# Antibody mutations at the surface of a PemK/MazF family toxin

Target sequence: MKQQDLVWVKLPFSDFSGSKIRPAVIVSNNSYNGQGKNVVVCAVTSKLEPKPYSTTLNQENLSEGALPLKSRIRTDKILQIEKSLVEAPFARINNETFDRLVNEAVKLLKRGKE

Starting antibody Fv: VH: QVQLQQSDAELVKPGASVKISCKASGYNLTDHTTHWAKQKPEQGLEWIGYIYLANDLIKYNEKFKGKATLTADKSSSTAYMQLNSLTSEDSAVYFCKRNFDNHWGQGTTLTVSS VL: DIQMTQSPASLSVSVGETVTITCRASENIDKYLAWYQQKQGKSPQLLVYAGSKLADGVPSRFSGSGSGTQYSLKINSLQSEDFGSYYCQHDYDNRYTFGGGTRLEIK

Computed backbone of the complex, before any changes:
Amino acid sequence: MKQQDLVWVKLPFSDFSGSKIRPAVIVSNNSYNGQGKNVVVCAVTSKLEPKPYSTTLNQENLSEGALPLKSRIRTDKILQIEKSLVEAPFARINNETFDRLVNEAVKLLKRGKE
Amino acid sequence: QVQLQQSDAELVKPGASVKISCKASGYNLTDHTTHWAKQKPEQGLEWIGYIYLANDLIKYNEKFKGKATLTADKSSSTAYMQLNSLTSEDSAVYFCKRNFDNHWGQGTTLTVSS
Amino acid sequence: DIQMTQSPASLSVSVGETVTITCRASENIDKYLAWYQQKQGKSPQLLVYAGSKLADGVPSRFSGSGSGTQYSLKINSLQSEDFGSYYCQHDYDNRYTFGGGTRLEIK
């Protein structure tokens, strides 16, 4: 699996009452992905209400494959998951979109003034 | 240019095995999944499974587990499907296809005699 | 598994007519649906992906629509080259199921 892959993953609900299959972007670099048993992903949602720490994801943001529903990459929903829970990609995001995702993640992690 | 070239038609006896090849050119085989589908005369298409070398992933339609074995060789840029314990129900045209876009092999006709 | 029910199984129509083919999925597939055309003796060719997006080089007389569990392919002003077989396929959640197919024949 490669950085920028869009994959289907089974992720728990935030209250851990169950799980749901949903899209996610692999954000960990390929050196990390090639070692160990895990990858790091950002969840993707088709819920479009404007929120901070997210990146728009449409068909034009892909280098490969298809995305039928307009979506957001949640850069505030970062998870480490085992490779065994990740299947083949159904799409890939382009470099510009990935760079925007990284910039949003950096904004999340920077120390606040207040 | 992207091309998937399948091996020639096969005529085999019941109980035998056959290995169908799908040679990829114009792209790196490891960057895509390779799917396989079955089409019997006068019937529709059935998905068999895929192989994805980047993750060493193989996924089968449950109906074809034990019947089909998917492999691939990076050095020859070739995907393979082996069909075991052949019966007349296995007589069909078999296609390979890569993910993301519209690239199919030309099909390989398998005839299992009587 | 998600079952795909495609109808009709066959149609006999004349050039210039409008045709609608439908696919129903047993559960929501969120527009992760493609339509293929297959001419006799040839491999399938992509017409529509993502429920409604035309593949490159496909004439505008083809259109896909639908959401949730119900999807349609429409062919306006049927041309002689449009005869053949048509299949829907979902690819939701790394599962892949074809509809049963529709044979489109000249009347």

The target is a type II toxin-antitoxin system PemK/MazF family toxin from a Candidatus Woesearchaeota archaeon. The site combines its N-terminus, strand residues Trp8 and Ile21, the Glu64–Leu69 loop and the Val86–Arg92 segment. Antibody residues are labelled VH or VL, all others belong to the target, and numbering is sequential along each chain. All structures and changes in binding described here are predictions, not measurements.

## The CDR3 loops and the surface around Phe90

Round 1 introduces VL N94Y, replacing an asparagine that rests against Glu87. Predicted affinity decreases relative to the starting design. The tyrosine reaches Ala88, Pro89 and Phe90 and hydrogen-bonds to the Pro89 backbone, but it leaves Glu87, and VL Lys31 loses Leu69. The ring may be too bulky to fit without shifting its neighbours.

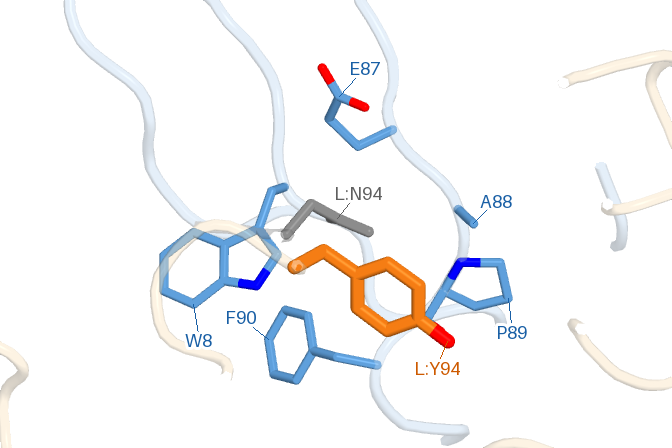
VL N94Y near Glu87, Ala88, Pro89 and Phe90, with the old side chain gray, the new one orange and target residues blue. Throughout, dashed lines are the polar contacts of just the one model drawn; only those that persist from model to model count as bonds in the text.

Round 2 tests VH F100G at a phenylalanine that contacts Glu64, Gly65 and the stretch from Pro89 to Arg92. The predicted loss is large, and the complex can no longer be modelled reliably. Glycine probably leaves a central space empty while making the loop more flexible.

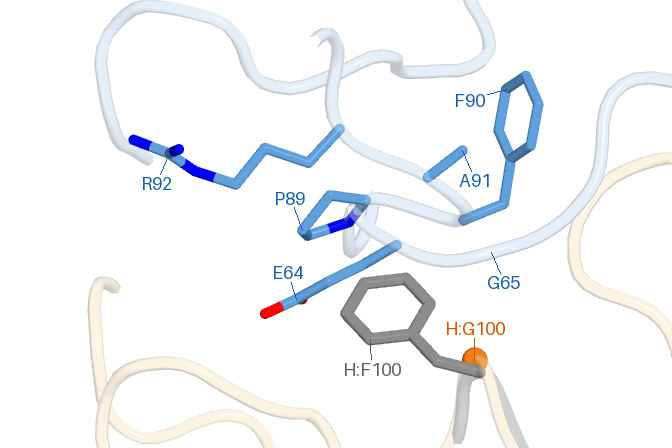
VH F100G with Glu64, Gly65 and Pro89 through Arg92.

Round 3 makes VL Y32M/Y92K. VL Tyr32 lies against Trp8, Pro68 and Phe90, and VL Tyr92 against Trp8. The variant ranks far lower. Methionine keeps Trp8 and Pro68 but misses Phe90, while lysine finds no lasting partner. This nonpolar patch seems to suit aromatic rings, although the cost cannot be divided between the mutations.

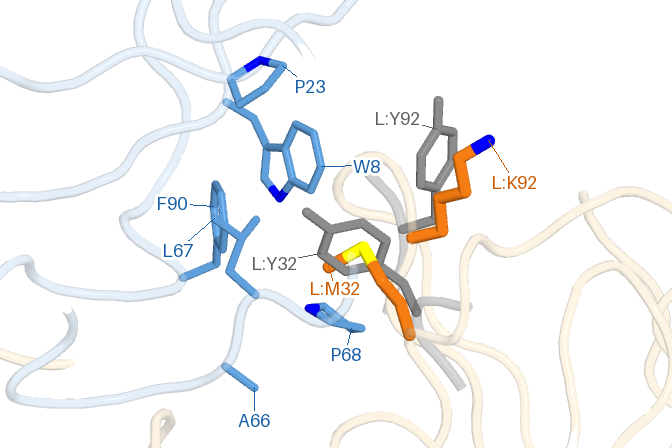
VL Y32M/Y92K beside Trp8, Pro68 and Phe90.

## The Glu64 loop and the VH contacts

Round 4 combines VH H32Y with VL K31G. The histidine only grazes Glu64, and the lysine lies along Pro68 and Leu69. Predicted affinity increases, and this becomes the best design so far. VH Tyr32 sits against Glu64 and hydrogen-bonds to it, VH Asp101 is no longer close to that like charge, and VL Gly31 just brushes Pro68. Better pairing with Glu64 is a plausible cause, but neither mutation is tested alone.

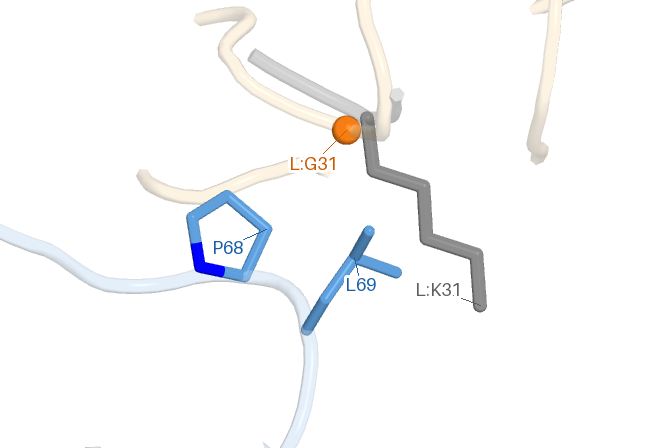
VL K31G next to Pro68 and Leu69.

Round 5 adds VH Y52W/F100E, changing the tyrosine over Ala88 and Pro89 along with the central phenylalanine. The pair is predicted to destabilize the complex severely, and no dependable binding arrangement emerges. Glutamate would put a negative charge near Glu64 in place of a nonpolar ring, and tryptophan may crowd its site. Either could be responsible.

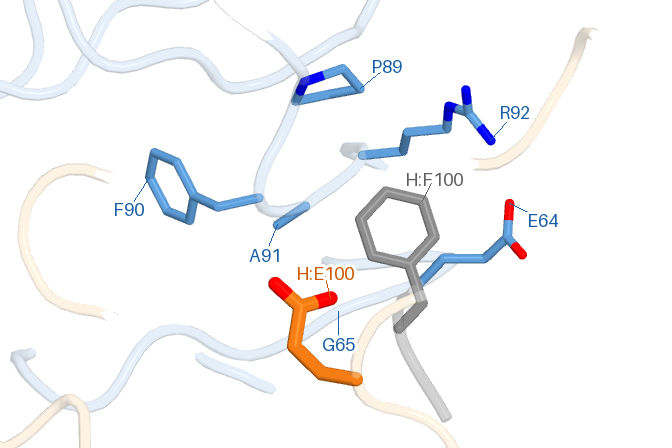
VH F100E, laid onto the earlier design's pose, with Glu64, Gly65 and Pro89 through Arg92.

In round 6, VH L57I alters a leucine touching Glu87 and Ala88. The ranking is essentially unchanged, so leucine stays. Isoleucine touches only Glu87, while VL Asn94 gains a hydrogen bond to the Ala88 backbone. The exact shape of a nonpolar side chain appears to matter little here.

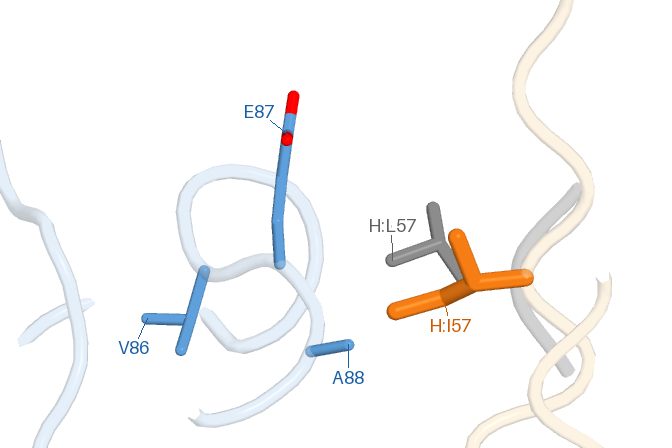
VH L57I beside Val86, Glu87 and Ala88.

Round 7 places VH F100P at the phenylalanine spanning Glu64, Gly65 and Pro89 through Arg92. The variant is predicted to bind worse. Proline retains only Phe90 and Ala91, and VH Asp101 again approaches Glu64. Its small ring probably supplies part of the nonpolar contact, which would explain a milder loss than with glycine.

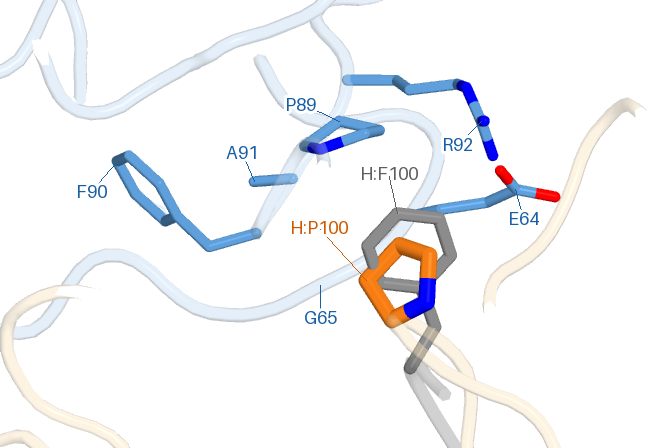
VH F100P among Glu64, Gly65, Phe90, Ala91 and Arg92.

Round 8 tests VH Y32E at the tyrosine hydrogen-bonded to Glu64. A large predicted loss follows. The glutamate forms a salt bridge with Arg92 but also sits close to Glu64. Repulsion, together with the missing ring and hydrogen bond, likely outweighs the new ion pair.

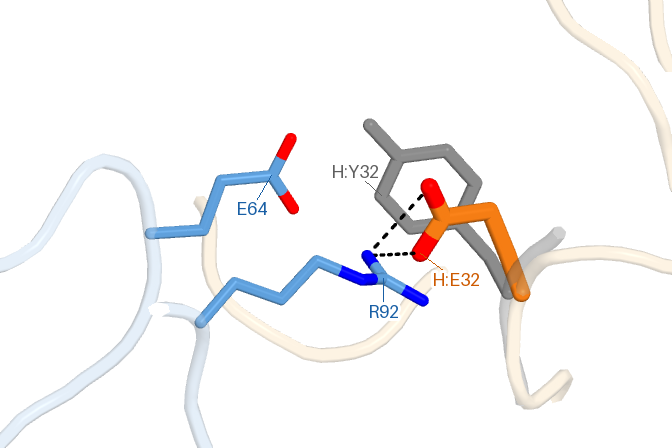
VH Y32E with Glu64 and Arg92.

Round 9 introduces VH A54Y, where alanine makes a backbone-to-backbone hydrogen bond with Met1. Predicted affinity stays about level, and alanine is retained. The tyrosine leans on Met1 and Lys2, but covering a potentially mobile chain end may be worth little.

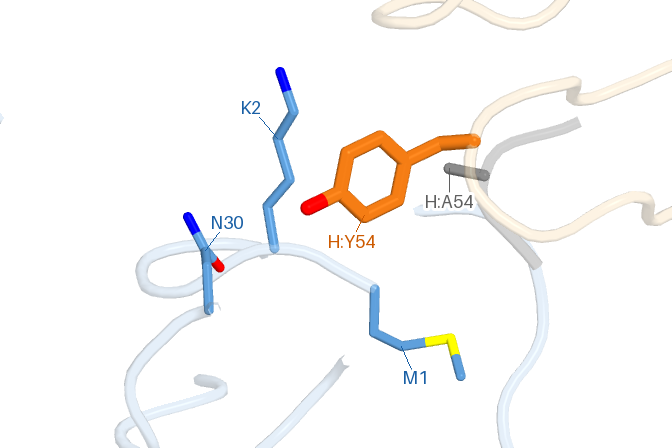
VH A54Y near Met1, Lys2 and Asn30.

## Trp8, Ile21 and the Glu87–Pro89 stretch

Round 10 makes VL D93E, lengthening an aspartate that touches Ile21. The result is a predicted gain, and the mutation is carried forward. Glutamate reaches Trp8 as well as Ile21, and VL Asn94 also meets Trp8. With the charge unchanged, the extra methylene probably helps by covering more of the indole ring.

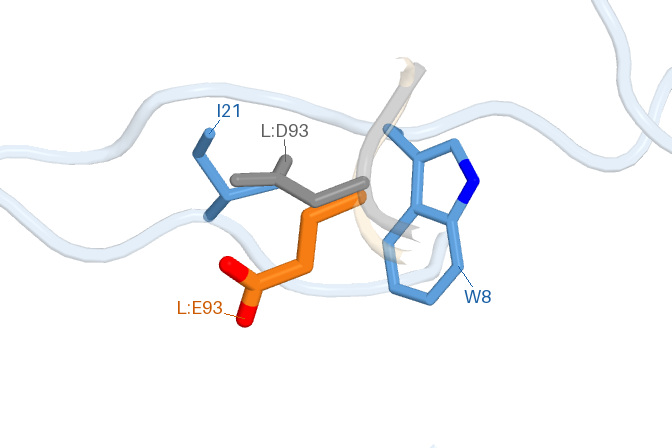
VL D93E beside Trp8 and Ile21.

In round 11, VH L57E replaces the leucine against Glu87 and Ala88. This variant ranks higher and becomes the best design so far. Glutamate keeps both contacts and hydrogen-bonds to the Ala88 backbone. VH Tyr52 regains a hydrogen bond to Arg92 seen in the starting design, while VL Asn94 leaves Trp8 and meets Glu87 through a hydrogen bond instead of packing. These bonds may outweigh the like charge of Glu87, perhaps because VH Lys59 already pairs with it.

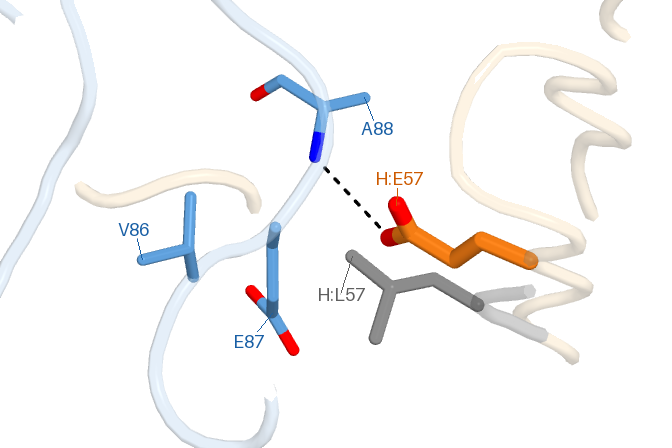
VH L57E with Val86, Glu87 and Ala88.

Round 12 tests VH Y52S at the tyrosine that covers Ala88 and Pro89 and hydrogen-bonds to Arg92. Predicted affinity decreases sharply, and the placement of the antibody becomes uncertain. Serine keeps a hydroxyl but is presumably too short to reach Arg92 or replace the ring's contacts.

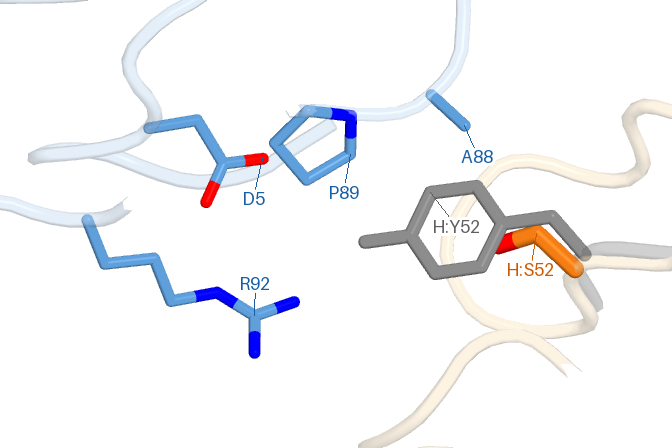
VH Y52S, laid onto the earlier design's pose, near Asp5, Ala88, Pro89 and Arg92.

Round 13 introduces VL E93F at the glutamate touching Trp8 and Ile21. There is no clear predicted change, so glutamate remains. Phenylalanine touches the same residues, and VL Arg95 gains a salt bridge to Glu87 as VL Asn94 trades its bond there for one to the Ala88 backbone. Reach seems to matter more than charge at VL position 93.

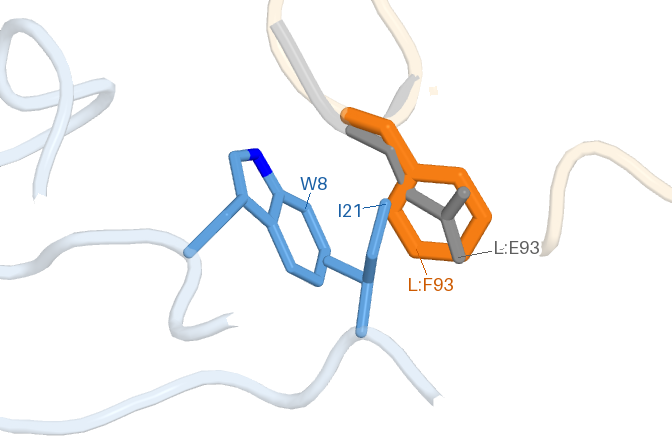
VL E93F with Trp8 and Ile21.

## Paired positions across VH and VL

Round 14 combines VH D31E with VL N94P. The aspartate forms a salt bridge with Lys2 and a backbone hydrogen bond to Arg92, while the asparagine hydrogen-bonds to Glu87. The pair is predicted to bind much worse. VH Glu31 preserves both interactions, but proline touches Glu87 without bonding to it. Hydrogen bonds from VH Ala54 and VH Asn55 to Met1, and from VH Tyr52 to Arg92, also disappear. Either mutation might have shifted the fit.

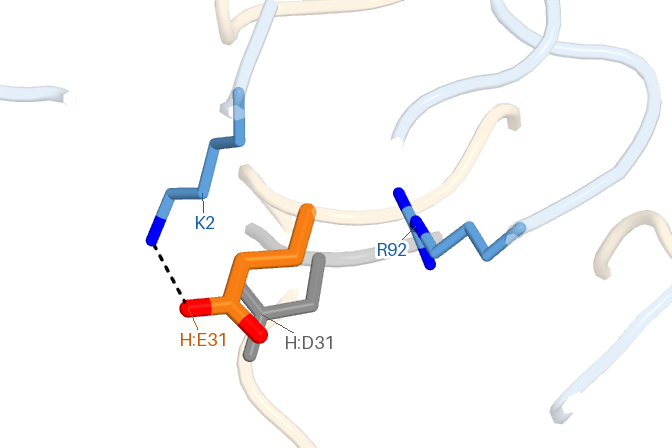
VH D31E beside Lys2 and Arg92.

Round 15 pairs VH Y52G with VL N94L, replacing the tyrosine at Ala88, Pro89 and Arg92 and the asparagine bonded to Glu87. The variant ranks far lower and yields no trustworthy model of the complex. Given the serine result, losing the VH Tyr52 ring could be sufficient, so the leucine's effect is unknown.

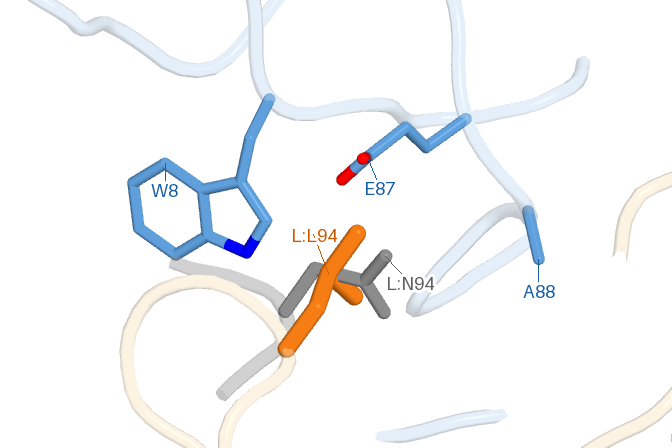
VL N94L, laid onto the earlier design's pose, with Trp8, Glu87 and Ala88.

Round 16 makes VH T33L and VL Y32K. The threonine lightly contacts Ala88, and the tyrosine lies against Trp8, Pro68 and Phe90. The changes are predicted to destabilize the complex greatly. Leucine presses against Ala88, lysine misses Phe90, and the hydrogen bonds from VH Asn55 to Met1 and VL Asn94 to Glu87 are lost. As in round 3, removing the VL Tyr32 ring is a likely contributor, though it is not isolated.

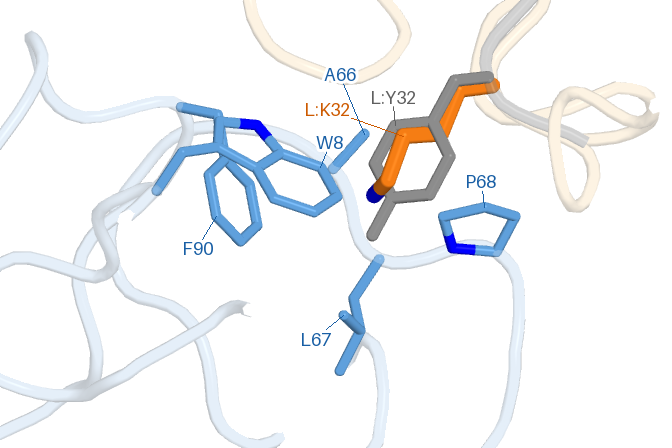
VL Y32K near Trp8, Pro68 and Phe90.

## The complete interface

The best design overall comes from round 11 and carries VH H32Y/L57E and VL K31G/D93E. It is predicted to bind far better than the starting antibody, and its interface is modelled with confidence.

Final antibody Fv: VH: QVQLQQSDAELVKPGASVKISCKASGYNLTDYTTHWAKQKPEQGLEWIGYIYLANDEIKYNEKFKGKATLTADKSSSTAYMQLNSLTSEDSAVYFCKRNFDNHWGQGTTLTVSS VL: DIQMTQSPASLSVSVGETVTITCRASENIDGYLAWYQQKQGKSPQLLVYAGSKLADGVPSRFSGSGSGTQYSLKINSLQSEDFGSYYCQHDYENRYTFGGGTRLEIK

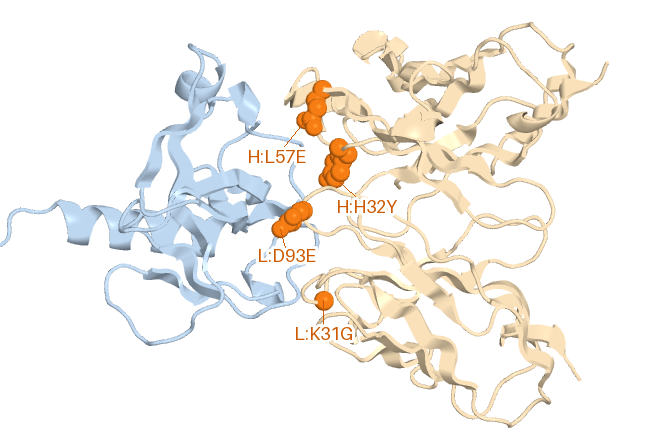
The final complex, with the target pale blue, the antibody pale orange and side chains that differ from the start as orange spheres.

The predictions favor an aromatic core, with VH Phe100 between the Glu64 loop and Pro89–Arg92, and VH Tyr52 over Ala88 and Pro89, within reach of Arg92. They also favor keeping VL Tyr32 and VL Tyr92 against the Trp8 patch, although that evidence comes from paired mutations.

Around this core, the models prefer tyrosine at VH 32 to meet Glu64, glutamate at VH 57 to bond with the Ala88 backbone, and a side chain at VL 93 long enough to touch both Trp8 and Ile21. The salt bridges from VH Asp31 to Lys2 and VH Lys59 to Glu87 are retained, as is the small, polar VL Asn94, and glycine is accepted at VL 31. The predictions argue against shrinking the core rings, placing an acid at VH 32 beside Glu64, or adding bulk at VL 94 or VH 54 simply to touch more of the target.